# Minibinder substitutions against a Brevibacterium nuclear transport factor 2 family protein

The target is a nuclear transport factor 2 family protein from Brevibacterium.

Target sequence: MTDDQLIGRSADEKTRAQVNAFLHAYGASLRTFDADTSAGLWGEPGMVISDEFAGVLDSREEMAAGLQQGYPRYQQLGLADIAHELLGCRAITDKLILADVRWLFYDSQGRLLTEGLYVYLLRRDRDGLRAYTAVAVDEAERINELTRRQAAAALEAKRHAGGAEGSQG

Starting binder, the first template: GLLELARELAQAYFDADLEKFDKLWPELSEARKEYIRSGKLKKSPGQNFFLDFYFMFYFMGFIEESDTPDEAVAKLEELLQ

Computed backbone of the complex, before any changes:
């Protein structure tokens, strides 16, 4: 089998630069908890899909509200910085671009805490690129695993501080 | 159900029972998926999506803010309404 059967073409250098700029803006907005800016980088309607869920976000207000709910717990994970790698970028049409992205999540010391894979369908709207569909490949499972490891470490720390008994009911 | 399993996980955490905590974690994670897919939440599709991503994360936060398993579960119940 050959890649000649793929729809579209590999994005040119200009298009890849535009996609990277979009991803940088989106990541920066998430890092600073700027839900309105994050939501503004989405189309209306937007779609988010994972193995467990498929949902339509009819408005940017709805998207912003969802993002805002995550702020306190996001900070508790220790996430201080967000970066990306553009793994693949195909122009399906002149206006529709499929982007394979790895998000990288760092703590305040610059250590990689976790990562997540996404596929985005972007469209060139009049004023720039917007995300109309995001496929969340594994981020929920990776966030769950990071949370589990941090909780288990905290639990072990409680056992040592509280002695051999460990019960705190 | 979902809340009973959540209480058991919180109890294991407060008891510092790592073995039980590790056993219950995937069980609660799977129960959350079933709950989200069931359509029992009256929230918008966008809010349901973020609950799927952050459910375990939210719940651990509630546990850390609470003195008892029952307190943590009450906060979870409020979130799910």
């Amino acid at each position: 089998m050959t890649d000649d059967q793929l729809i579209g073409r590999s994005a040119d250098e200009k298009t890849r630069a535009q996609v990277n700029a979009f991803l940088h803006a989106y990541g920066a907005s998430l890092r600073t908890f700027d839900a309105d800016t994050s939501a503004g980088l989405w189309g209306e309607p937007g779609m988010v899909i994972s193995d467990e869920f498929a949902g339509v976000l009819d408005s940017r207000e709805e998207m912003a509200a969802g993002l805002q709910q995550g702020y306190p717990r996001y900070q508790q994970l220790g996430l201080a910085d967000i970066a990306h790698e553009l793994l693949g970028c195909r122009a399906i049409t002149d206006k529709l671009i499929l982007a394979d992205v790895r998000w990288l999540f760092y703590d305040s010391q610059g250590r990689l805490l976790t990562e997540g894979l996404y596929v985005y369908l972007l469209r060139r709207d009049r004023d720039g690129l917007r995300a109309y569909t995001a496929v969340a490949v594994d981020e929920a499972e990776r966030i769950n695993e990071l949370t589990r490891r941090q909780a288990a470490a905290a639990l072990e720390a409680k056992r040592h501080a509280g002695g051999a008994e460990g019960s705190q009911g | 159900g979902l809340l009973e399993l959540a209480r058991e996980l919180a109890q294991a955490y407060f008891d510092a029972d790592l073995e039980k905590f590790d056993k219950l974690w995937p069980e609660l994670s799977e129960a959350r998926k079933e709950y989200i897919r069931s359509g029992k939440l009256k929230k918008s599709p966008g809010q349901n999506f973020f609950l799927d991503f952050y459910f375990m994360f939210y719940f651990m936060g509630f546990i850390e803010e609470s003195d008892t398993p029952d307190e943590a579960v009450a906060k979870l119940e409020e979130l799910l309404q």

All structures and binding outcomes here are computed predictions, not experimental measurements.

## Arg52

With arginine in place of Asp52, in binder helix 3, predicted binding is essentially unchanged. Aspartate sits near the like charge of target Glu52, whereas arginine rests against target Phe53, which binder Asn48 stops touching. Removing the apparent repulsion brings no net benefit, and the template stays.

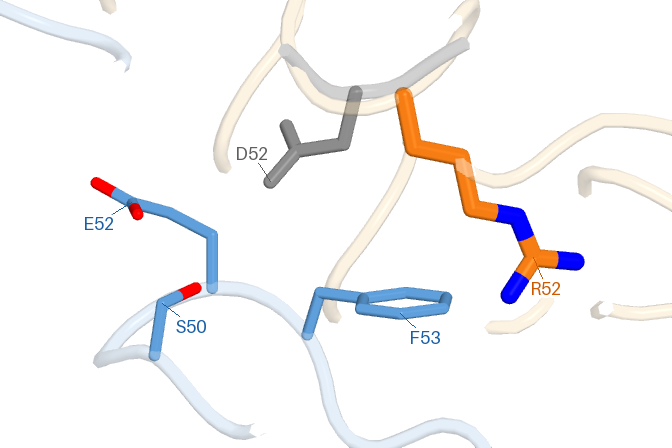
Arginine (orange) in place of Asp52 (gray), with target Ser50, Glu52 and Phe53 (blue). Here and below, any dashes link polar atoms that lie close in one sampled model; the description keeps to bonds found in a majority of the models.

## Glu22, Ile48 and Val50

Glutamate in place of Asp22, isoleucine in place of Asn48 and valine in place of Phe50 together improve predicted binding. In helix 2, Glu22 preserves the salt bridge to target Arg148. In helix 3, Ile48 offers target Phe53 a nonpolar partner, plausibly a better match than an amide, while Val50 keeps target Gly66 but loses Leu67. Binder Asp52 gains a hydrogen bond to target Ser50. The credit cannot be divided, and this mutant becomes the template.

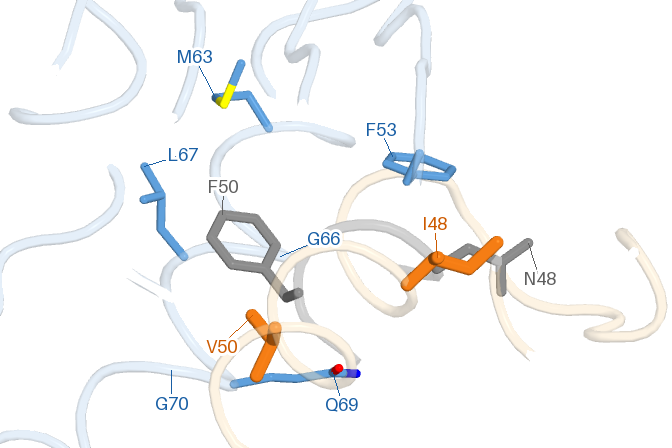
Valine in place of Phe50 and isoleucine in place of Asn48, with target Phe53, Gly66 and Leu67.

## Phe18, Pro37 and Leu56

The mutant with phenylalanine in place of Leu18, proline in place of Arg37 and leucine in place of Met56 is strongly disfavored by the calculation. Phe18 adds contacts with target Glu156 and Arg159, and position 56 remains marginal. Pro37 gives up the salt bridge to target Glu52 and, lacking a backbone amide hydrogen, may disturb helix 2. The template is retained.

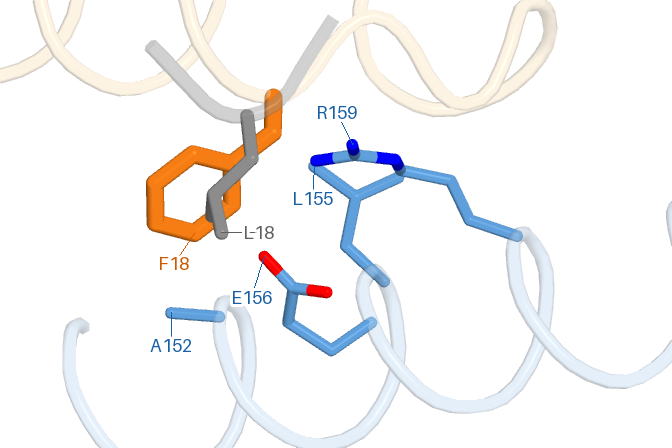
Phenylalanine in place of Leu18, with target Ala152, Leu155, Glu156 and Arg159.

## Glu16, Tyr25 and Ser52

Glutamate in place of Ala16, tyrosine in place of Trp25 and serine in place of Asp52 are predicted to be tolerated, without gain. Glu16 reaches from a loop to target Lys158, and Tyr25 hydrogen-bonds to the target backbone at Asn144 and Arg148. Lost bonds to target Ser50 and Glu52, from binder positions 52 and 37, may offset these additions. None is kept.

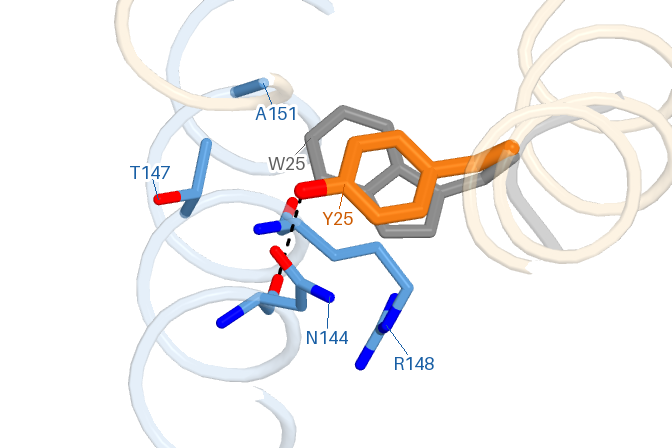
Tyrosine in place of Trp25, with target Asn144, Thr147 and Arg148.

## Val49

Valine in place of Phe49 leaves predicted binding about the same. This smaller helix 3 residue still meets target Val48 and also touches target Phe53, both on strands, so a ring appears unnecessary. The template keeps phenylalanine.

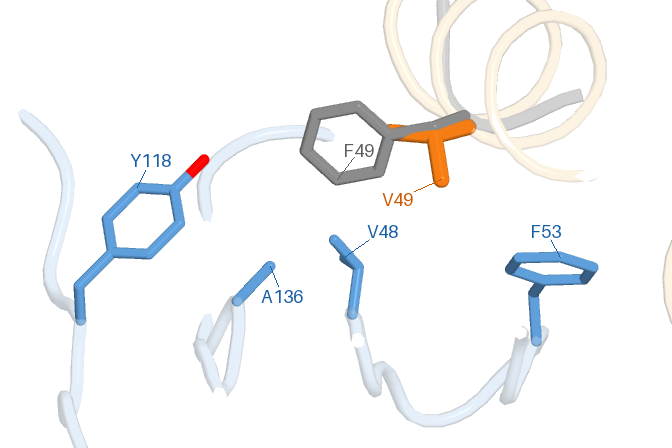
Valine in place of Phe49, with target Val48, Phe53, Tyr118 and Ala136.

## Tyr22, Leu37 and Tyr57

With tyrosine in place of Glu22, leucine in place of Arg37 and tyrosine in place of Phe57, the modelled interface deteriorates. Tyr22 lies against target Ala152 and Leu37 against target Glu52, but these neutral residues cannot maintain the salt bridges to target Arg148 and Glu52. That loss may outweigh Tyr57's new hydrogen bond to target Gln76. The template stands.

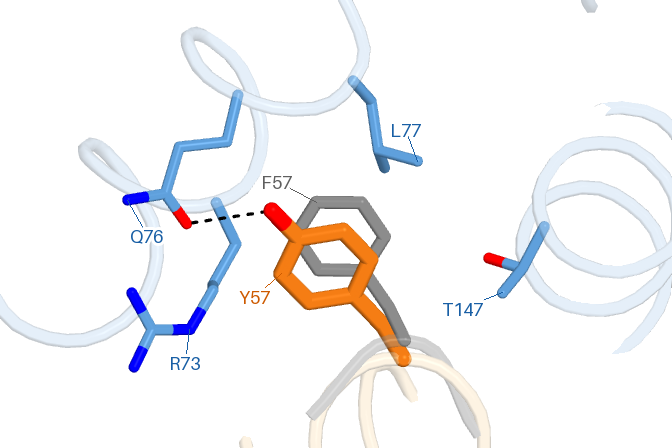
Tyrosine in place of Phe57, with target Arg73, Gln76, Leu77 and Thr147.

## Leu17, Gln18 and Tyr49

Leucine in place of Asp17, glutamine in place of Leu18 and tyrosine in place of Phe49 sharply reduce predicted binding. The mutant cannot be placed reliably on the target, so its contacts are unknown. In the template, which is retained, Leu18 covers target Ala152 and Leu155, and Phe49 meets target Val48. Polar groups may suit these nonpolar patches poorly.

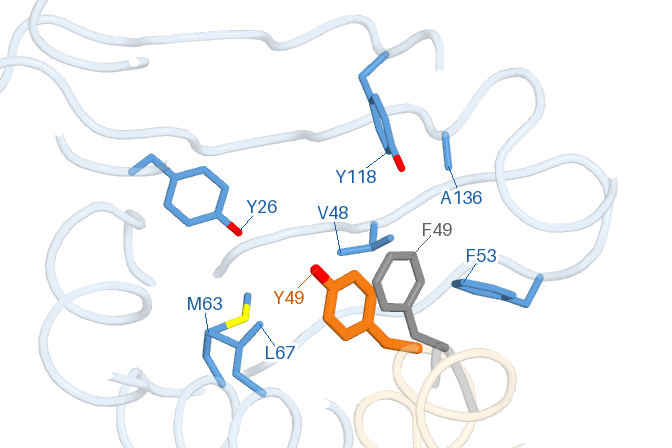
Tyrosine in place of Phe49, with target residues including Val48, Phe53 and Tyr118.

## Pro18, Phe32 and Tyr52

For proline in place of Leu18, phenylalanine in place of Arg32 and tyrosine in place of Asp52, predicted binding is roughly unchanged. Pro18 still touches target Leu155, while Phe32 forfeits the salt bridge to target Glu141. Tyr52 trades a hydrogen bond for packing against target Ser50, Glu52 and Ala140, perhaps compensating. The mutant is not adopted.

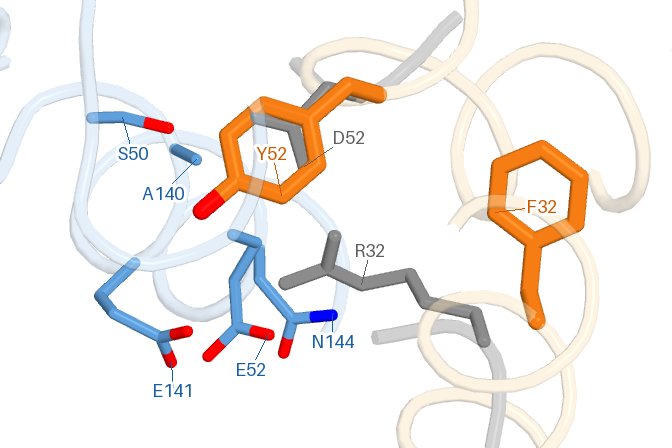
Tyrosine in place of Asp52 and phenylalanine in place of Arg32, with target Ser50, Glu52, Ala140 and Glu141.

## Glu17, Ala36 and Asn52

Combining glutamate in place of Asp17, alanine in place of Ile36 and asparagine in place of Asp52 is predicted to be damaging. Position 17 only grazes target Leu155 either way. Ala36 loses hold of target Glu52, and Asn52 lacks the hydrogen bond to target Ser50, suggesting a looser grip around that target loop. The template stays.

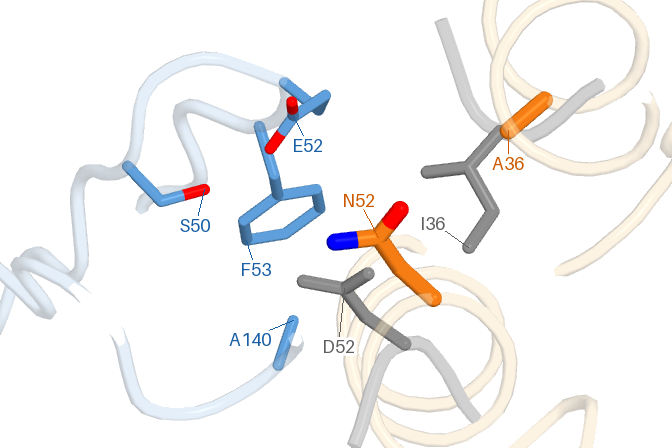
Asparagine in place of Asp52 and alanine in place of Ile36, with target Ser50, Glu52 and Phe53.

## Ser25, Ser45 and Val48

With serine in place of Trp25, serine in place of Pro45 and valine in place of Ile48, the modelled interface improves. Ser45 hydrogen-bonds to the strand backbone at target Val56, which proline could not do. Binder Val48 keeps target Phe53, and Ser25 keeps target Arg148 but loses Thr147. The new bond may help offset lost salt bridges from binder Glu22 and Arg37, although no substitution is tested alone. All three enter the template.

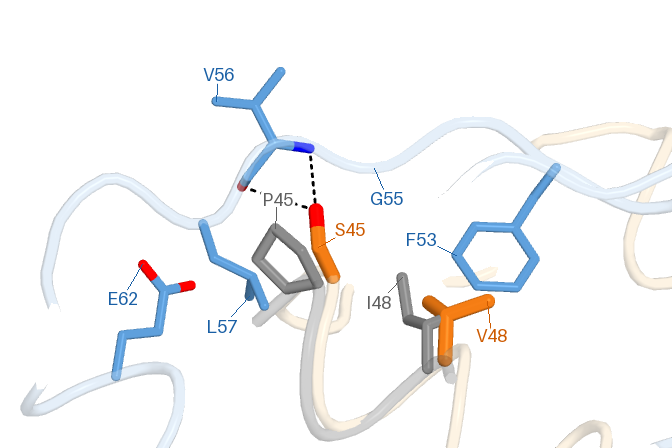
Serine in place of Pro45 and valine in place of Ile48, with target Phe53, Gly55 and Val56.

## Asp16, Thr26 and Tyr48

Aspartate in place of Ala16, threonine in place of Pro26 and tyrosine in place of Val48 greatly reduce predicted binding. Asp16 gains a salt bridge to target Lys158, Thr26 largely withdraws from target Arg148, and Tyr48 remains on target Phe53. These contacts do not explain so large a drop. The template is kept.

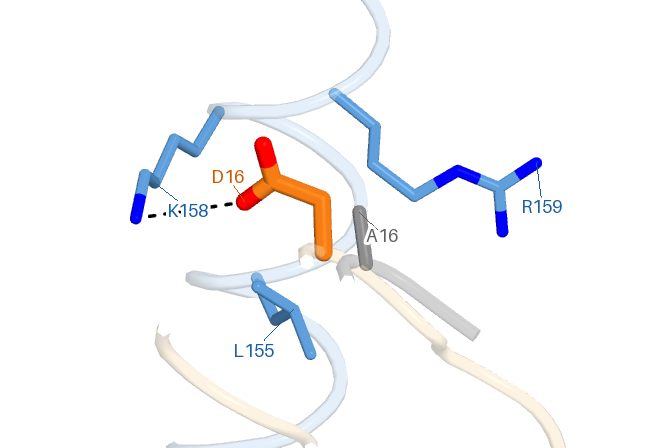
Aspartate in place of Ala16, with target Leu155, Lys158 and Arg159.

## Lys36, Phe52 and Tyr60

The mutant carrying lysine in place of Ile36, phenylalanine in place of Asp52 and tyrosine in place of Met60 is heavily disfavored by the calculation. Positions 36 and 52 both release target Glu52, and the latter loses its backbone hydrogen bond to target Asn144. Tyr60 meets target Thr147 and Arg148 instead of Ala151, apparently without making up the difference. Nothing is carried forward.

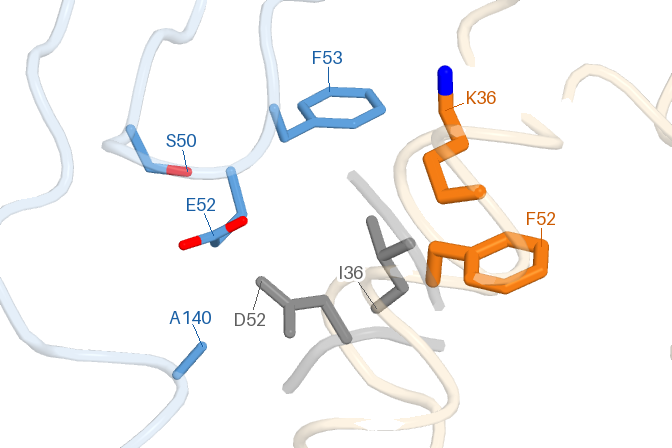
Phenylalanine in place of Asp52 and lysine in place of Ile36, with target Ser50, Glu52 and Phe53.

## Tyr52

On its own, tyrosine in place of Asp52 is predicted to be severely damaging. It hydrogen-bonds to target Ser50 and Glu52, but binder Arg32 and Ile36 lose their contacts with target Glu52. The ring may displace these neighbors. Tyrosine was tolerated alongside Pro18 and Phe32 on an earlier template, so its cost seems to depend on context. Asp52 stays.

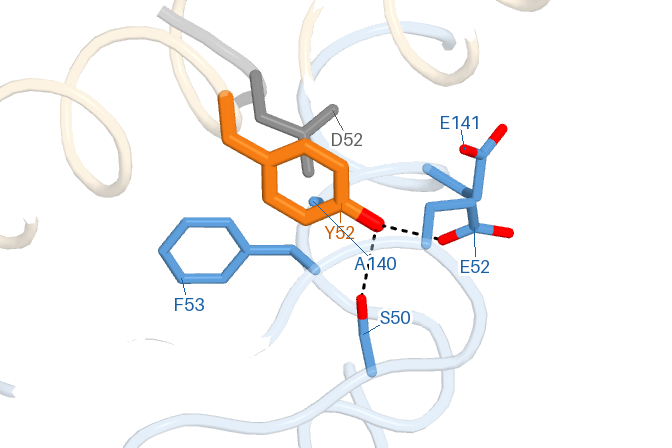
Tyrosine in place of Asp52, with target Ser50, Glu52 and Ala140.

## Ala57

Alanine in place of Phe57 is favored by the calculation. The ring lay against helical target residues Arg73, Gln76 and Leu77. Alanine keeps the Arg73 contact and hydrogen-bonds to Gln76 through its backbone, while binder Arg37 regains its salt bridge to target Glu52. Less bulk may let helix 3 settle more closely. This mutant becomes the template.

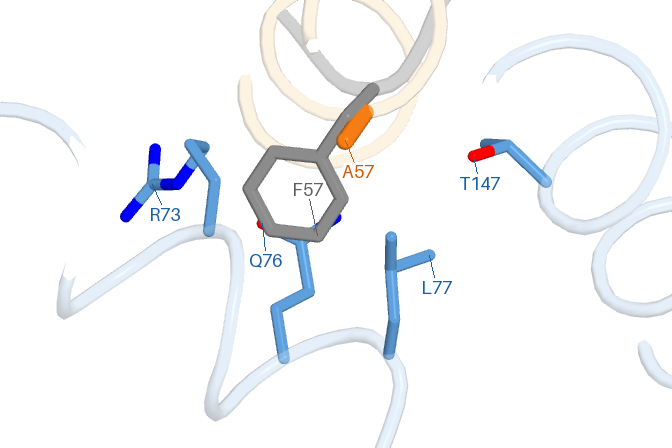
Alanine in place of Phe57, with target Arg73, Gln76 and Leu77.

## Lys37

Lysine in place of Arg37 makes little difference to predicted binding. It still lies against target Glu52 but forms no salt bridge, suggesting that this bridge is dispensable here. The template keeps arginine.

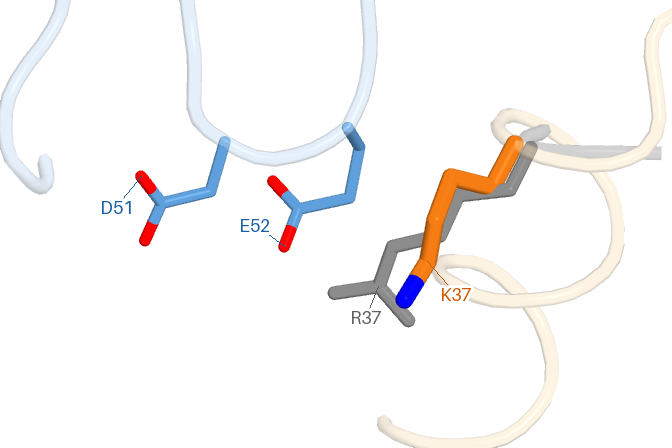
Lysine in place of Arg37, with target Asp51 and Glu52.

## The resulting design and the target's preferences

The best design is the Ala57 mutant, which also carries Glu22, Ser25, Ser45, Val48 and Val50. Its predicted binding is greatly improved over the start, and its interface is modelled with confidence.

Final sequence: GLLELARELAQAYFDADLEKFEKLSPELSEARKEYIRSGKLKKSSGQVFVLDFYFMAYFMGFIEESDTPDEAVAKLEELLQ

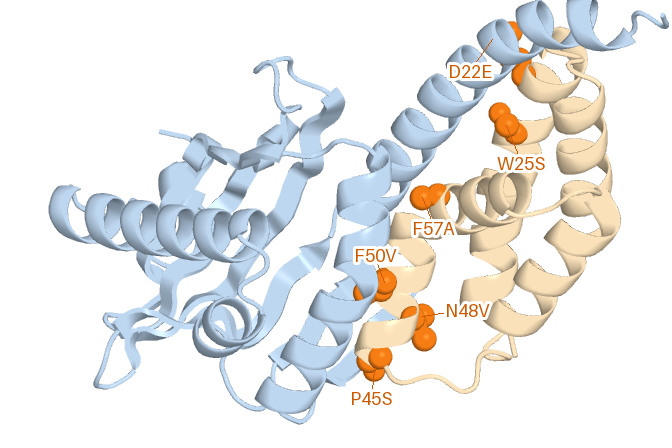
The final complex, with the target pale blue, the binder pale orange and side chains that differ from the start as orange spheres.

The predictions favor a binder with nonpolar side chains on two patches: Leu18 and Phe21 against target Ala152 and Leu155, and binder positions 48 and 49 against target Phe53 and Val48, where valine appears sufficient. Binder Tyr54 and Met56 add packing around target Tyr74 and Thr147. Small alanine is preferred to phenylalanine at 57, the only gain traced to a single substitution, while serine at 45, bonding to the target backbone, belongs to a favored combination.

Around target Glu52 and Glu141, the predictions favor keeping the binder's basic residues at 32, 33 and 37, together with Ile36 and Asp52. Despite its charge, that aspartate is never bettered. Tyrosine at 52 is best avoided in the later template, and, less certainly because they appear only in combinations, so are Phe52, Pro37, Tyr48, alanine or lysine at 36, and added polarity at 18 and 49.